Q: The target is a bacterial pseudouridine synthase: MTRPAPPRLIRFNKPYGVLSQFTAEGKWQGLKDYIDLPGVYVAGRLDADSEGLLLLTNSGPLQAHIADPRFKMEKTYWVQVEGVPDEAALAALRSGVVLNDGPTLPARARLMEPAPAVWDRDPPIRERKAIPTAWIELIIREGRNRQVRRMTAAVGHPTLRLIRAAIGPHTLDGLAPGTWADADAGSYAATAPMRRDSAEPRARKNPRKPSA

The starting minibinder is: MKEIRREFKELIEEARRRGIEVLFADIQESADGSHLAFVVLKNEEALRRFLKLHAGFVREKMERFGYRVVEIYVEPFDGAVYLVTIYIPLGAQ

Here is the predicted structure of the unmutated complex.
């Protein structure tokens, strides 16, 4: 019997215009153009028109931990918005905004001064010449469809550029756009799945008790 | 492939129609054409019911569409049971 493969976690700095899937679709590129690694799977999608941290793993348990909303994994975004939010706008983001699918959970939000040192986007953002822009750091524990964009719009500051800077302890440190690197799989170093070709019971007989 | 994703979504919808408590489910592809699916089930009873449905899905859909299937059972975490399955296209290794 072979030992299971160790869990592997990949950080990818996803460029604008790339889907969180390997196969291209429509006008958008797929991950296949950037990641030639077999047996790794996306954990926690990122919109094609967003940039920054995307995680991939060979471990089902780790993928589930990152992607399952019940774990409420913190995600950090750097958001370039139209206009300069005042304290009332930032406070509204923190306390929760009402979206069409319900109010958002409490969040952390701050104006980033100075602006974050990030790469140029290709293509550049479209911005209105007479209106300043600003960067905010927004930290949320949920991931509804296009949620950050809807939140900033709701407080009067539409999103011009969106970068996911972190997922839990994993960041973009040392990671240029379009590149990937190994990351520490952490406390979810449960073994990668082994093939189970027989109908044998699980090796461990100590599952959690179901709730009544 | 779009076909396996659609078929997987239909499997989850059927499980839910049957009253099987599926808390979360997702399927992801890799560069090599393999797919990893995970299904989060409320408890061991839901898992047993889902496994019966999944066995039929494997025989009637995935194997006939050219996938070899490895079923991987994962210990409960946070009160739920996680089932991880990998569908590997024939001709992969």
């Amino acid at each position: 019997m072979t030992r299971p493969a160790p869990p592997r976690l990949i950080r990818f700095n996803k460029p604008y215009g790339v889907l969180s899937q390997f196969t291209a679709e429509g006008k958008w590129q797929g991950l296949k153009d950037y990641i030639d690694l077999p047996g790794v799977y996306v954990a926690g999608r990122l919109d094609a028109d967003s940039e920054g941290l995307l995680l991939l793993t060979n471990s089902g348990p780790l993928q589930a931990h990152i992607a399952d909303p019940r774990f409420k994994m913190e995600k950090t975004y750097w958001v370039q918005v139209e206009g300069v939010p005042d304290e009332a706008a930032l406070a509204a983001l923190r306390s929760g905004v009402v979206l069409n699918d319900g109010p958002t959970l409490p969040a952390r939000a701050r104006l980033m001064e100075p602006a974050p040192a990030v790469w140029d986007r290709d293509p550049p953002i479209r911005e209105r010449k007479a209106i300043p822009t600003a960067w905010i750091e927004l930290i949320i524990r949920e991931g509804r469809n296009r949620q950050v964009r809807r939140m900033t719009a709701a407080v009067g500051h539409p999103t011009l550029r969106l970068i996911r800077a972190a997922i839990g302890p994993h960041t973009l440190d040392g990671l240029a756009p379009g590149t990937w690197a190994d990351a520490d799989a952490g406390s979810y170093a449960a073994t990668a799945p082994m093939r189970r070709d027989s109908a044998e019971p699980r090796a461990r007989k100590n599952p959690r008790k179901p709730s009544a | 492939m779009k076909e396996i994703r659609r078929e997987f979504k239909e499997l989850i919808e059927e499980a839910r129609r049957r009253g099987i408590e599926v808390l979360f489910a997702d399927i992801q592809e890799s560069a090599d054409g393999s797919h990893l699916a995970f299904v989060v089930l409320k408890n061991e009873e839901a898992l047993r019911r889902f496994l019966k449905l999944h066995a039929g899905f494997v025989r009637e859909k995935m194997e006939r569409f050219g996938y070899r299937v490895v079923e991987i059972y994962v210990e409960p975490f946070d009160g739920a049971v996680y089932l991880v399955t990998i569908y590997i296209p024939l001709g992969a290794q």

A: Every structure and outcome here is a computed prediction, with nothing measured in a lab.

Q: If the binder carries Asp26Ser and Glu75Gln, does binding suffer?

A: No, it is predicted to hold steady. On strand 1, Asp26 has no stable contact, and serine only grazes target Gln63. On strand 3, Glu75 skims target residues 205 to 207, whereas glutamine rests on target Pro193. The binder shifts and loses packing elsewhere, which may cancel that gain. The starting design remains the current lead.

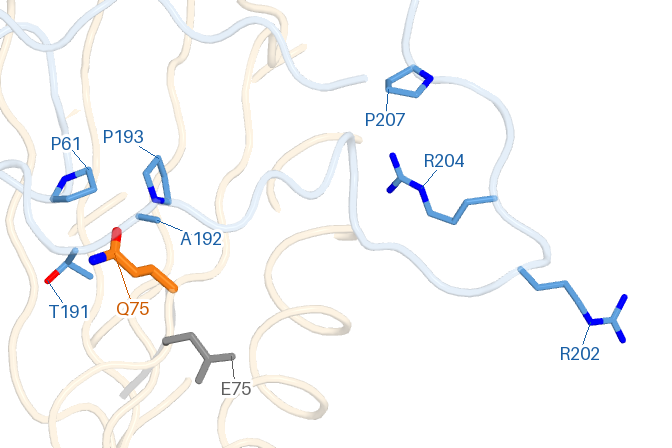
Glu75Gln, with the old side chain gray, the new one orange and target residues, including Pro193 and Pro207, blue. These views use one predicted model apiece and draw its polar contacts as dashes; the discussion ignores those that don't recur across predictions.

Q: Where does Phe38Thr belong: stronger binder, weaker binder or no change?

A: Stronger, by prediction. On strand 2, Phe38 lies against target Gln63 and Ala64. Threonine instead meets target Gly60 and hydrogen bonds to Gln63, while binder Leu23 and Phe24 gain packing. A small polar side chain probably lets the sheet settle better against this target helix. This mutant becomes the current lead.

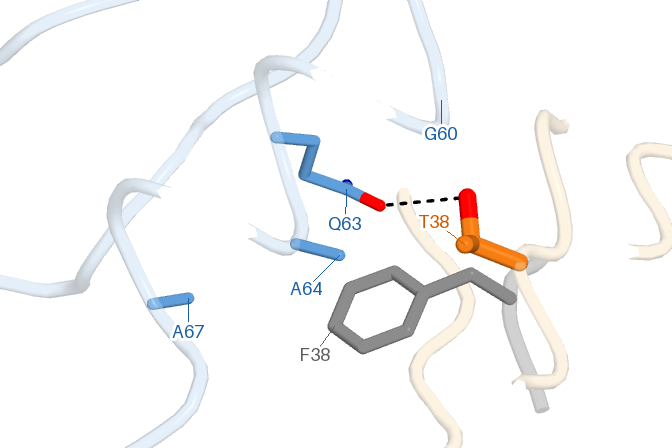
Phe38Thr beside target Gly60, Gln63, Ala64 and Ala67.

Q: Which way does binding move with Asp26Pro and Leu36Phe?

A: Downward, in the prediction. Proline touches target Gln63 more fully than aspartate does, and on strand 2, phenylalanine adds target Gly60 and Gln63 to leucine's contact with Tyr41. Yet binder Asp32 and Val84 lose contacts. Proline lacks a backbone NH and may disturb the strand, or the larger ring may displace the binder. Neither change is kept.

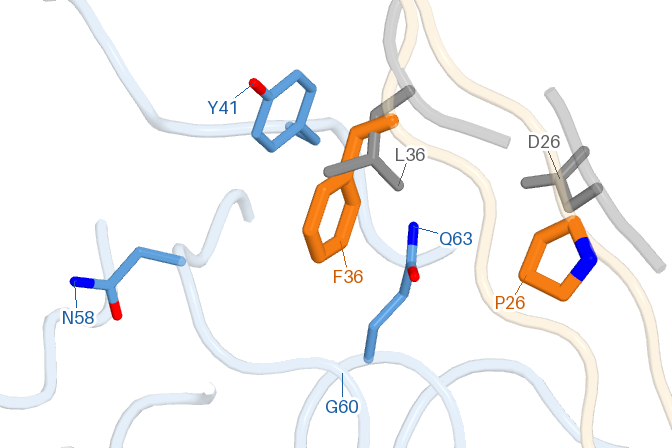
Leu36Phe and Asp26Pro with target Tyr41, Gly60 and Gln63.

Q: Would Asp32Met hurt binding?

A: Yes, predicted binding suffers. In the loop after strand 1, Asp32 sits against target Pro38 and hydrogen bonds to the backbone of target Gly39. Methionine only brushes Pro38, and binder Ser30 also loses its bonds to the target backbone. The short polar residue seems to hold this loop in place, and the current lead keeps it.

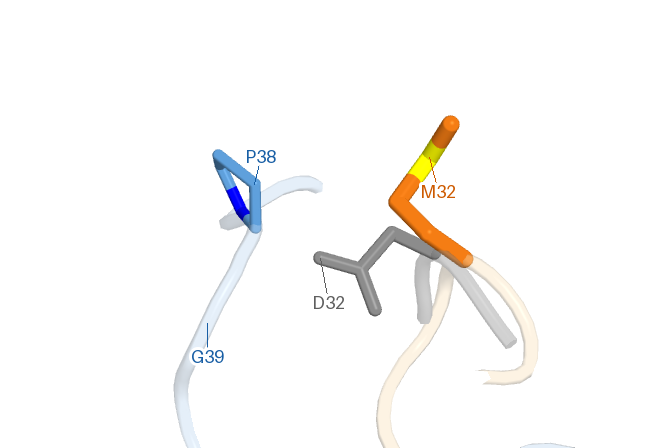
Asp32Met near target Pro38 and Gly39.

Q: Is the Leu23Asp mutant stronger, weaker or unchanged?

A: Essentially unchanged, as modelled. Leu23, on strand 1, leans on target Arg70, and aspartate keeps that contact while adding a salt bridge. The cost of stripping water from the charges may offset their attraction. Leucine stays.

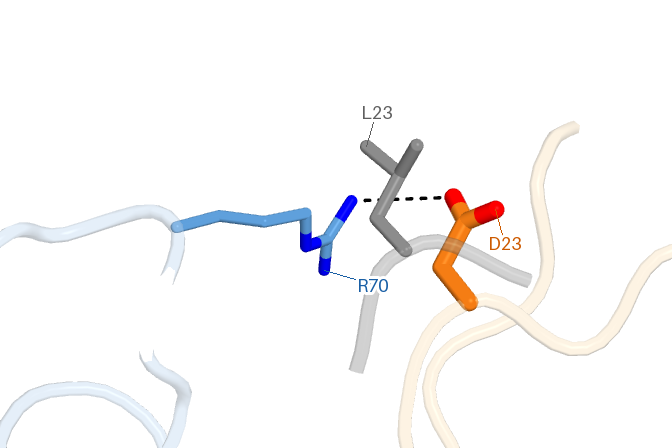
Leu23Asp next to target Arg70.

Q: In what direction, if any, does Phe24Met take binding?

A: Downward: computed binding deteriorates. The strand 1 ring covers target Ala64, Ala67 and Asp68, while methionine finds no lasting partner. The shifted binder gains contacts, including a salt bridge from its Asp26 to target Arg45, but loses others at its Leu23 and Glu29. The broad, rigid ring probably helps seat the strand, and it is retained.

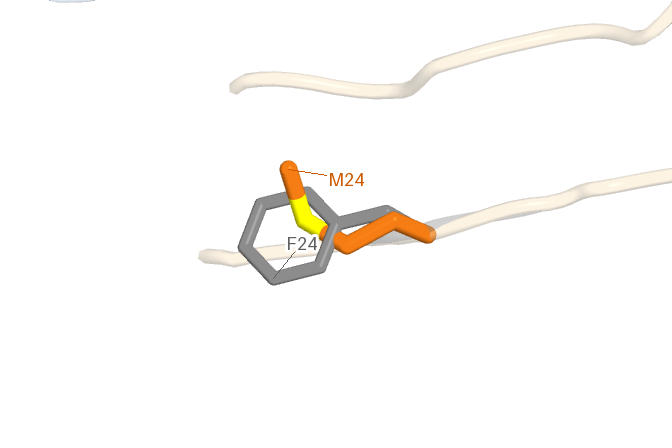
Phe24Met, with the old binder laid onto the new pose.

Q: If Glu29Asp is made, does binding suffer?

A: No, it is predicted to improve. Near the end of strand 1, Glu29 touches target Phe22 and hydrogen bonds to its backbone and to both backbone and side chain of target Thr23. Aspartate keeps all this and adds packing with target Gln21. Being one carbon shorter, it may fit this target loop more snugly. It joins Thr38 in the current lead.

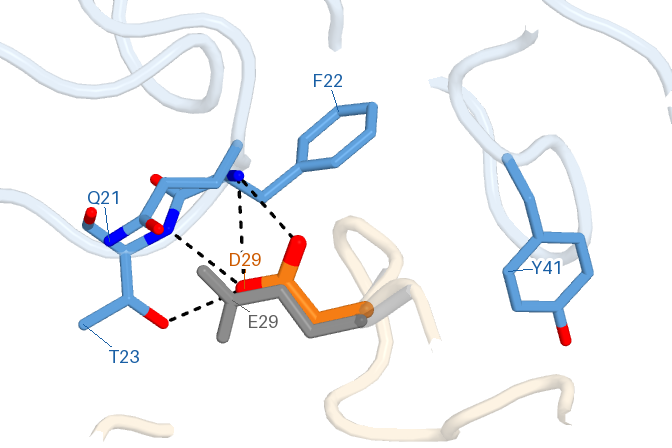
Glu29Asp with target Gln21, Phe22, Thr23 and Tyr41.

Q: How would you class Ala31Val: stronger, weaker or no change?

A: No change is predicted. This loop alanine touches target Phe22, and valine also reaches target Lys32, Leu37 and Pro38. The contacts do not explain why the extra packing brings no benefit. Alanine stays.

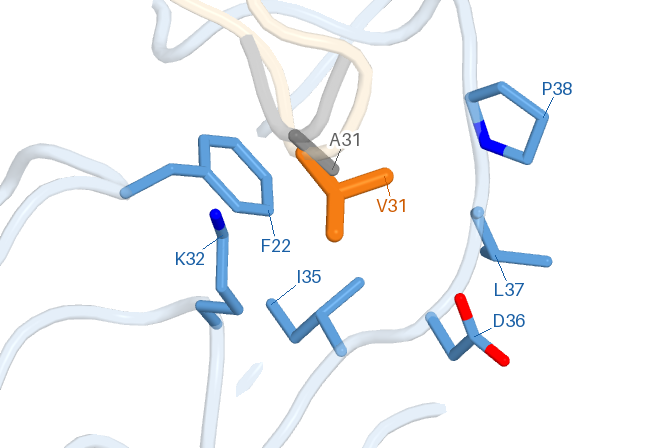
Ala31Val among target Phe22, Lys32, Leu37 and Pro38.

Q: Do Arg59Glu and Ile72Glu together move binding up or down?

A: Neither way, as computed. Position 59, on helix 2, has no stable target contact with either residue. On strand 3, Ile72 grazes target Arg204, while glutamate lies against it and forms a salt bridge with target Arg202. Binder Tyr73 loses target Pro193, possibly evening things out. The current lead stands.

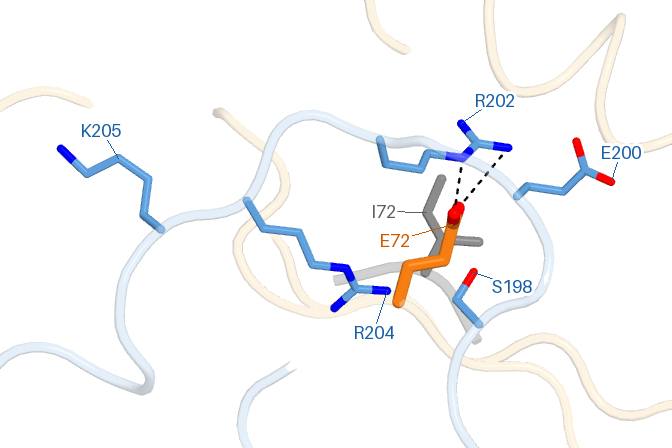
Ile72Glu near target Arg202 and Arg204.

Q: Would binding suffer with Ser30Ile and Glu75Tyr?

A: Yes, the predicted loss is large. Ser30, ending strand 1, hydrogen bonds to the backbone of target Gly39 and Val40. Isoleucine has no hydroxyl and keeps only the packing with target Tyr41. Tyr75 adds target Pro61 to glutamate's contact with Pro193, and the binder shifts, trading several other contacts. The lost serine bonds are a likely cause, though neither change is tested alone. Both are dropped.

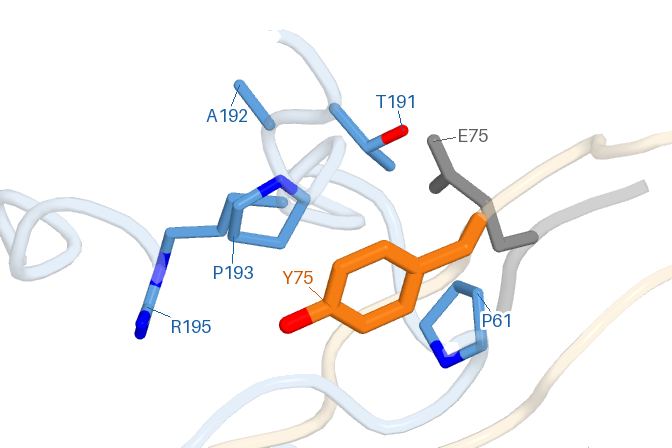
Glu75Tyr with target Pro61, Pro193 and Arg195.

Q: Does Ile72Trp make a stronger binder, a weaker one or neither?

A: Neither, by prediction. Tryptophan trades isoleucine's faint touch on target Arg204 for packing against target Arg3 and Met194, and binder Tyr73 again loses target Pro193. With glutamate also tolerated, position 72 appears to matter little. Isoleucine remains.

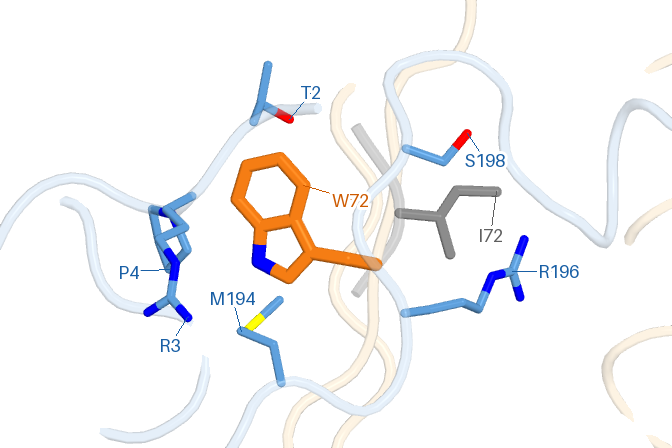
Ile72Trp near target Arg3 and Met194, with the old binder laid onto the new pose.

Q: Which direction does binding take with Val74Ala and Tyr82Leu?

A: Upward, and the predicted gain is large. Position 74, on strand 3, has no steady contact before or after. On strand 4, leucine meets target Pro61 and Ala64, just as tyrosine does. The gains lie elsewhere: binder Asp26 hydrogen bonds to target Gln63, binder Leu36 reaches that same glutamine, and binder Thr38 meets target Ala64. Smaller side chains may let the sheet sit closer to the helix, but neither change can be credited alone. Both enter the current lead.

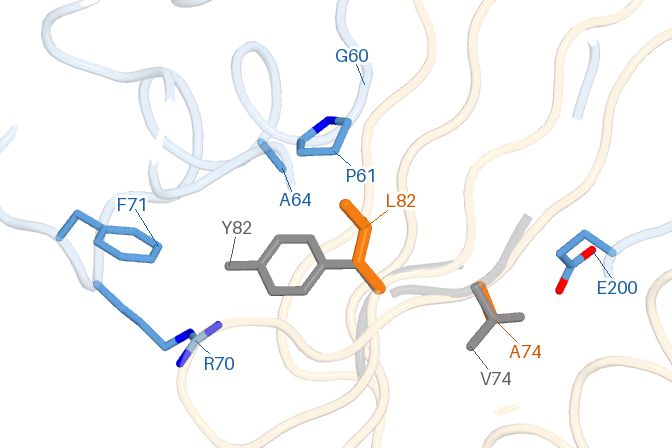
Tyr82Leu and Val74Ala with target Pro61, Ala64 and Phe71.

Q: Would Val70Thr weaken binding?

A: No, it is expected to hold steady. Neither valine nor the similarly shaped threonine makes a lasting target contact from this strand 3 site, which probably explains the tolerance. Valine stays.

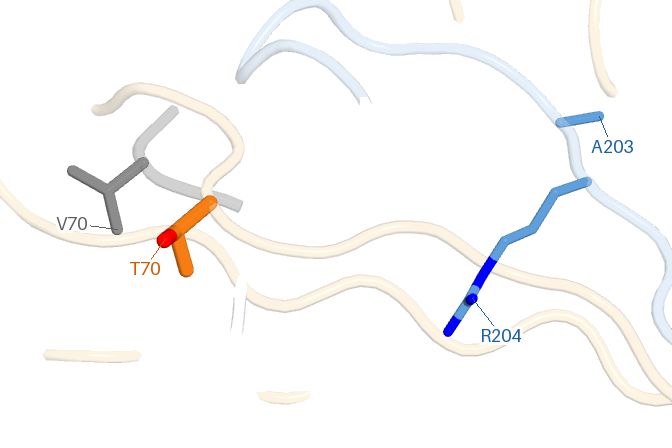
Val70Thr with target Ala203 and Arg204.

Q: Which bin fits Ile86Met: stronger, weaker or no change?

A: No change, as modelled. Both side chains only skim target Tyr41 from strand 4, and a few packing contacts disappear elsewhere without evident cost. The current lead keeps isoleucine.

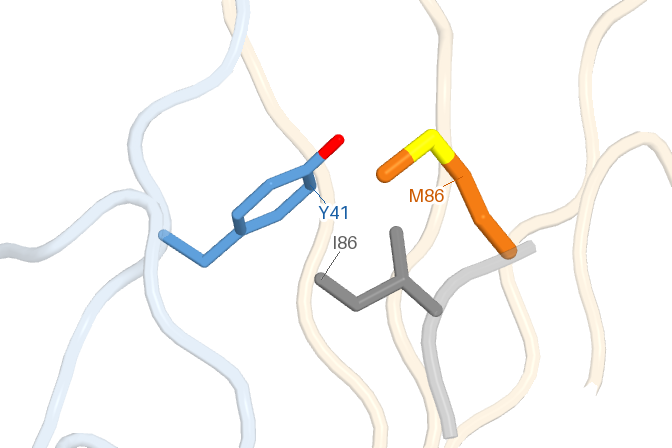
Ile86Met beside target Tyr41.

Q: Does binding rise or fall with Val84Tyr?

A: Predicted binding stays about level. Val84, on strand 4, rests on target Gly60, and tyrosine extends that contact to target Pro61. There seems to be room for the ring but little reward, so it is not carried forward.

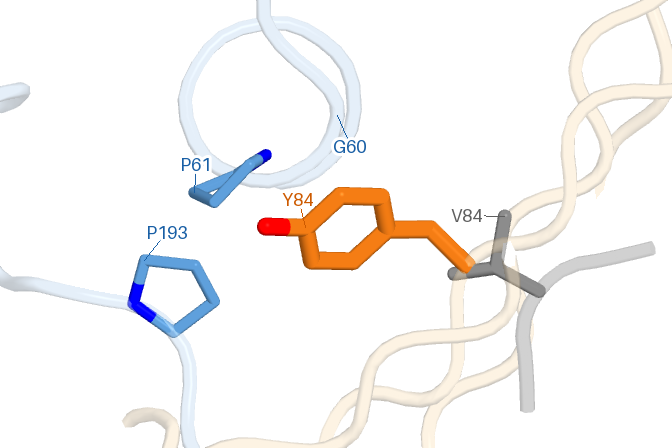
Val84Tyr with target Gly60, Pro61 and Pro193.

Q: Which design is best overall?

A: The one combining Glu29Asp, Phe38Thr, Val74Ala and Tyr82Leu. Its interface is confidently modelled, and it is predicted to bind far better than the start: MKEIRREFKELIEEARRRGIEVLFADIQDSADGSHLATVVLKNEEALRRFLKLHAGFVREKMERFGYRVVEIYAEPFDGAVLLVTIYIPLGAQ

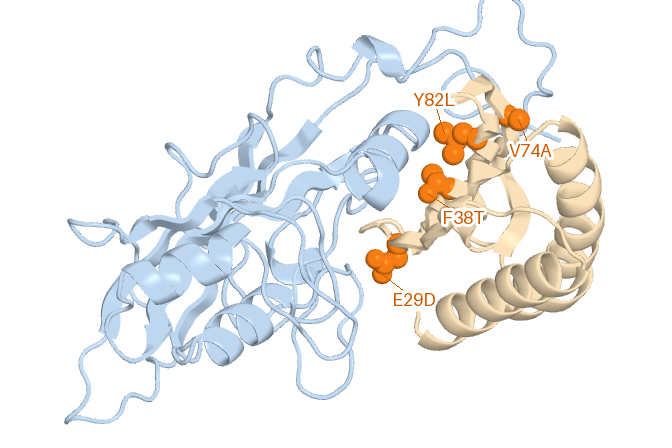
The whole final complex, with the target pale blue, the binder pale orange and side chains that differ from the start as orange spheres.

Q: What does this target want from a binder?

A: The predictions favor short polar side chains facing the target's loops: binder Asp29 against target Gln21 to Thr23, and binder Ser30 and Asp32 bonding to the backbone around target Gly39. Along the target helix beginning at Gly60, they favor an aromatic ring at binder position 24 and a small hydrogen-bonding residue at 38. Leucine at 82 is also favored there, at least when paired with alanine at 74.

They argue against methionine at binder positions 24 or 32 and a bulky ring at 38. Isoleucine at 30, proline at 26 and phenylalanine at 36 are suspect, though each appears only in a paired change. Extra charge or bulk at 23, 31, 72 or 84 adds contacts without a predicted gain, so a close fit to the loops and helix seems to count for more than reaching additional residues.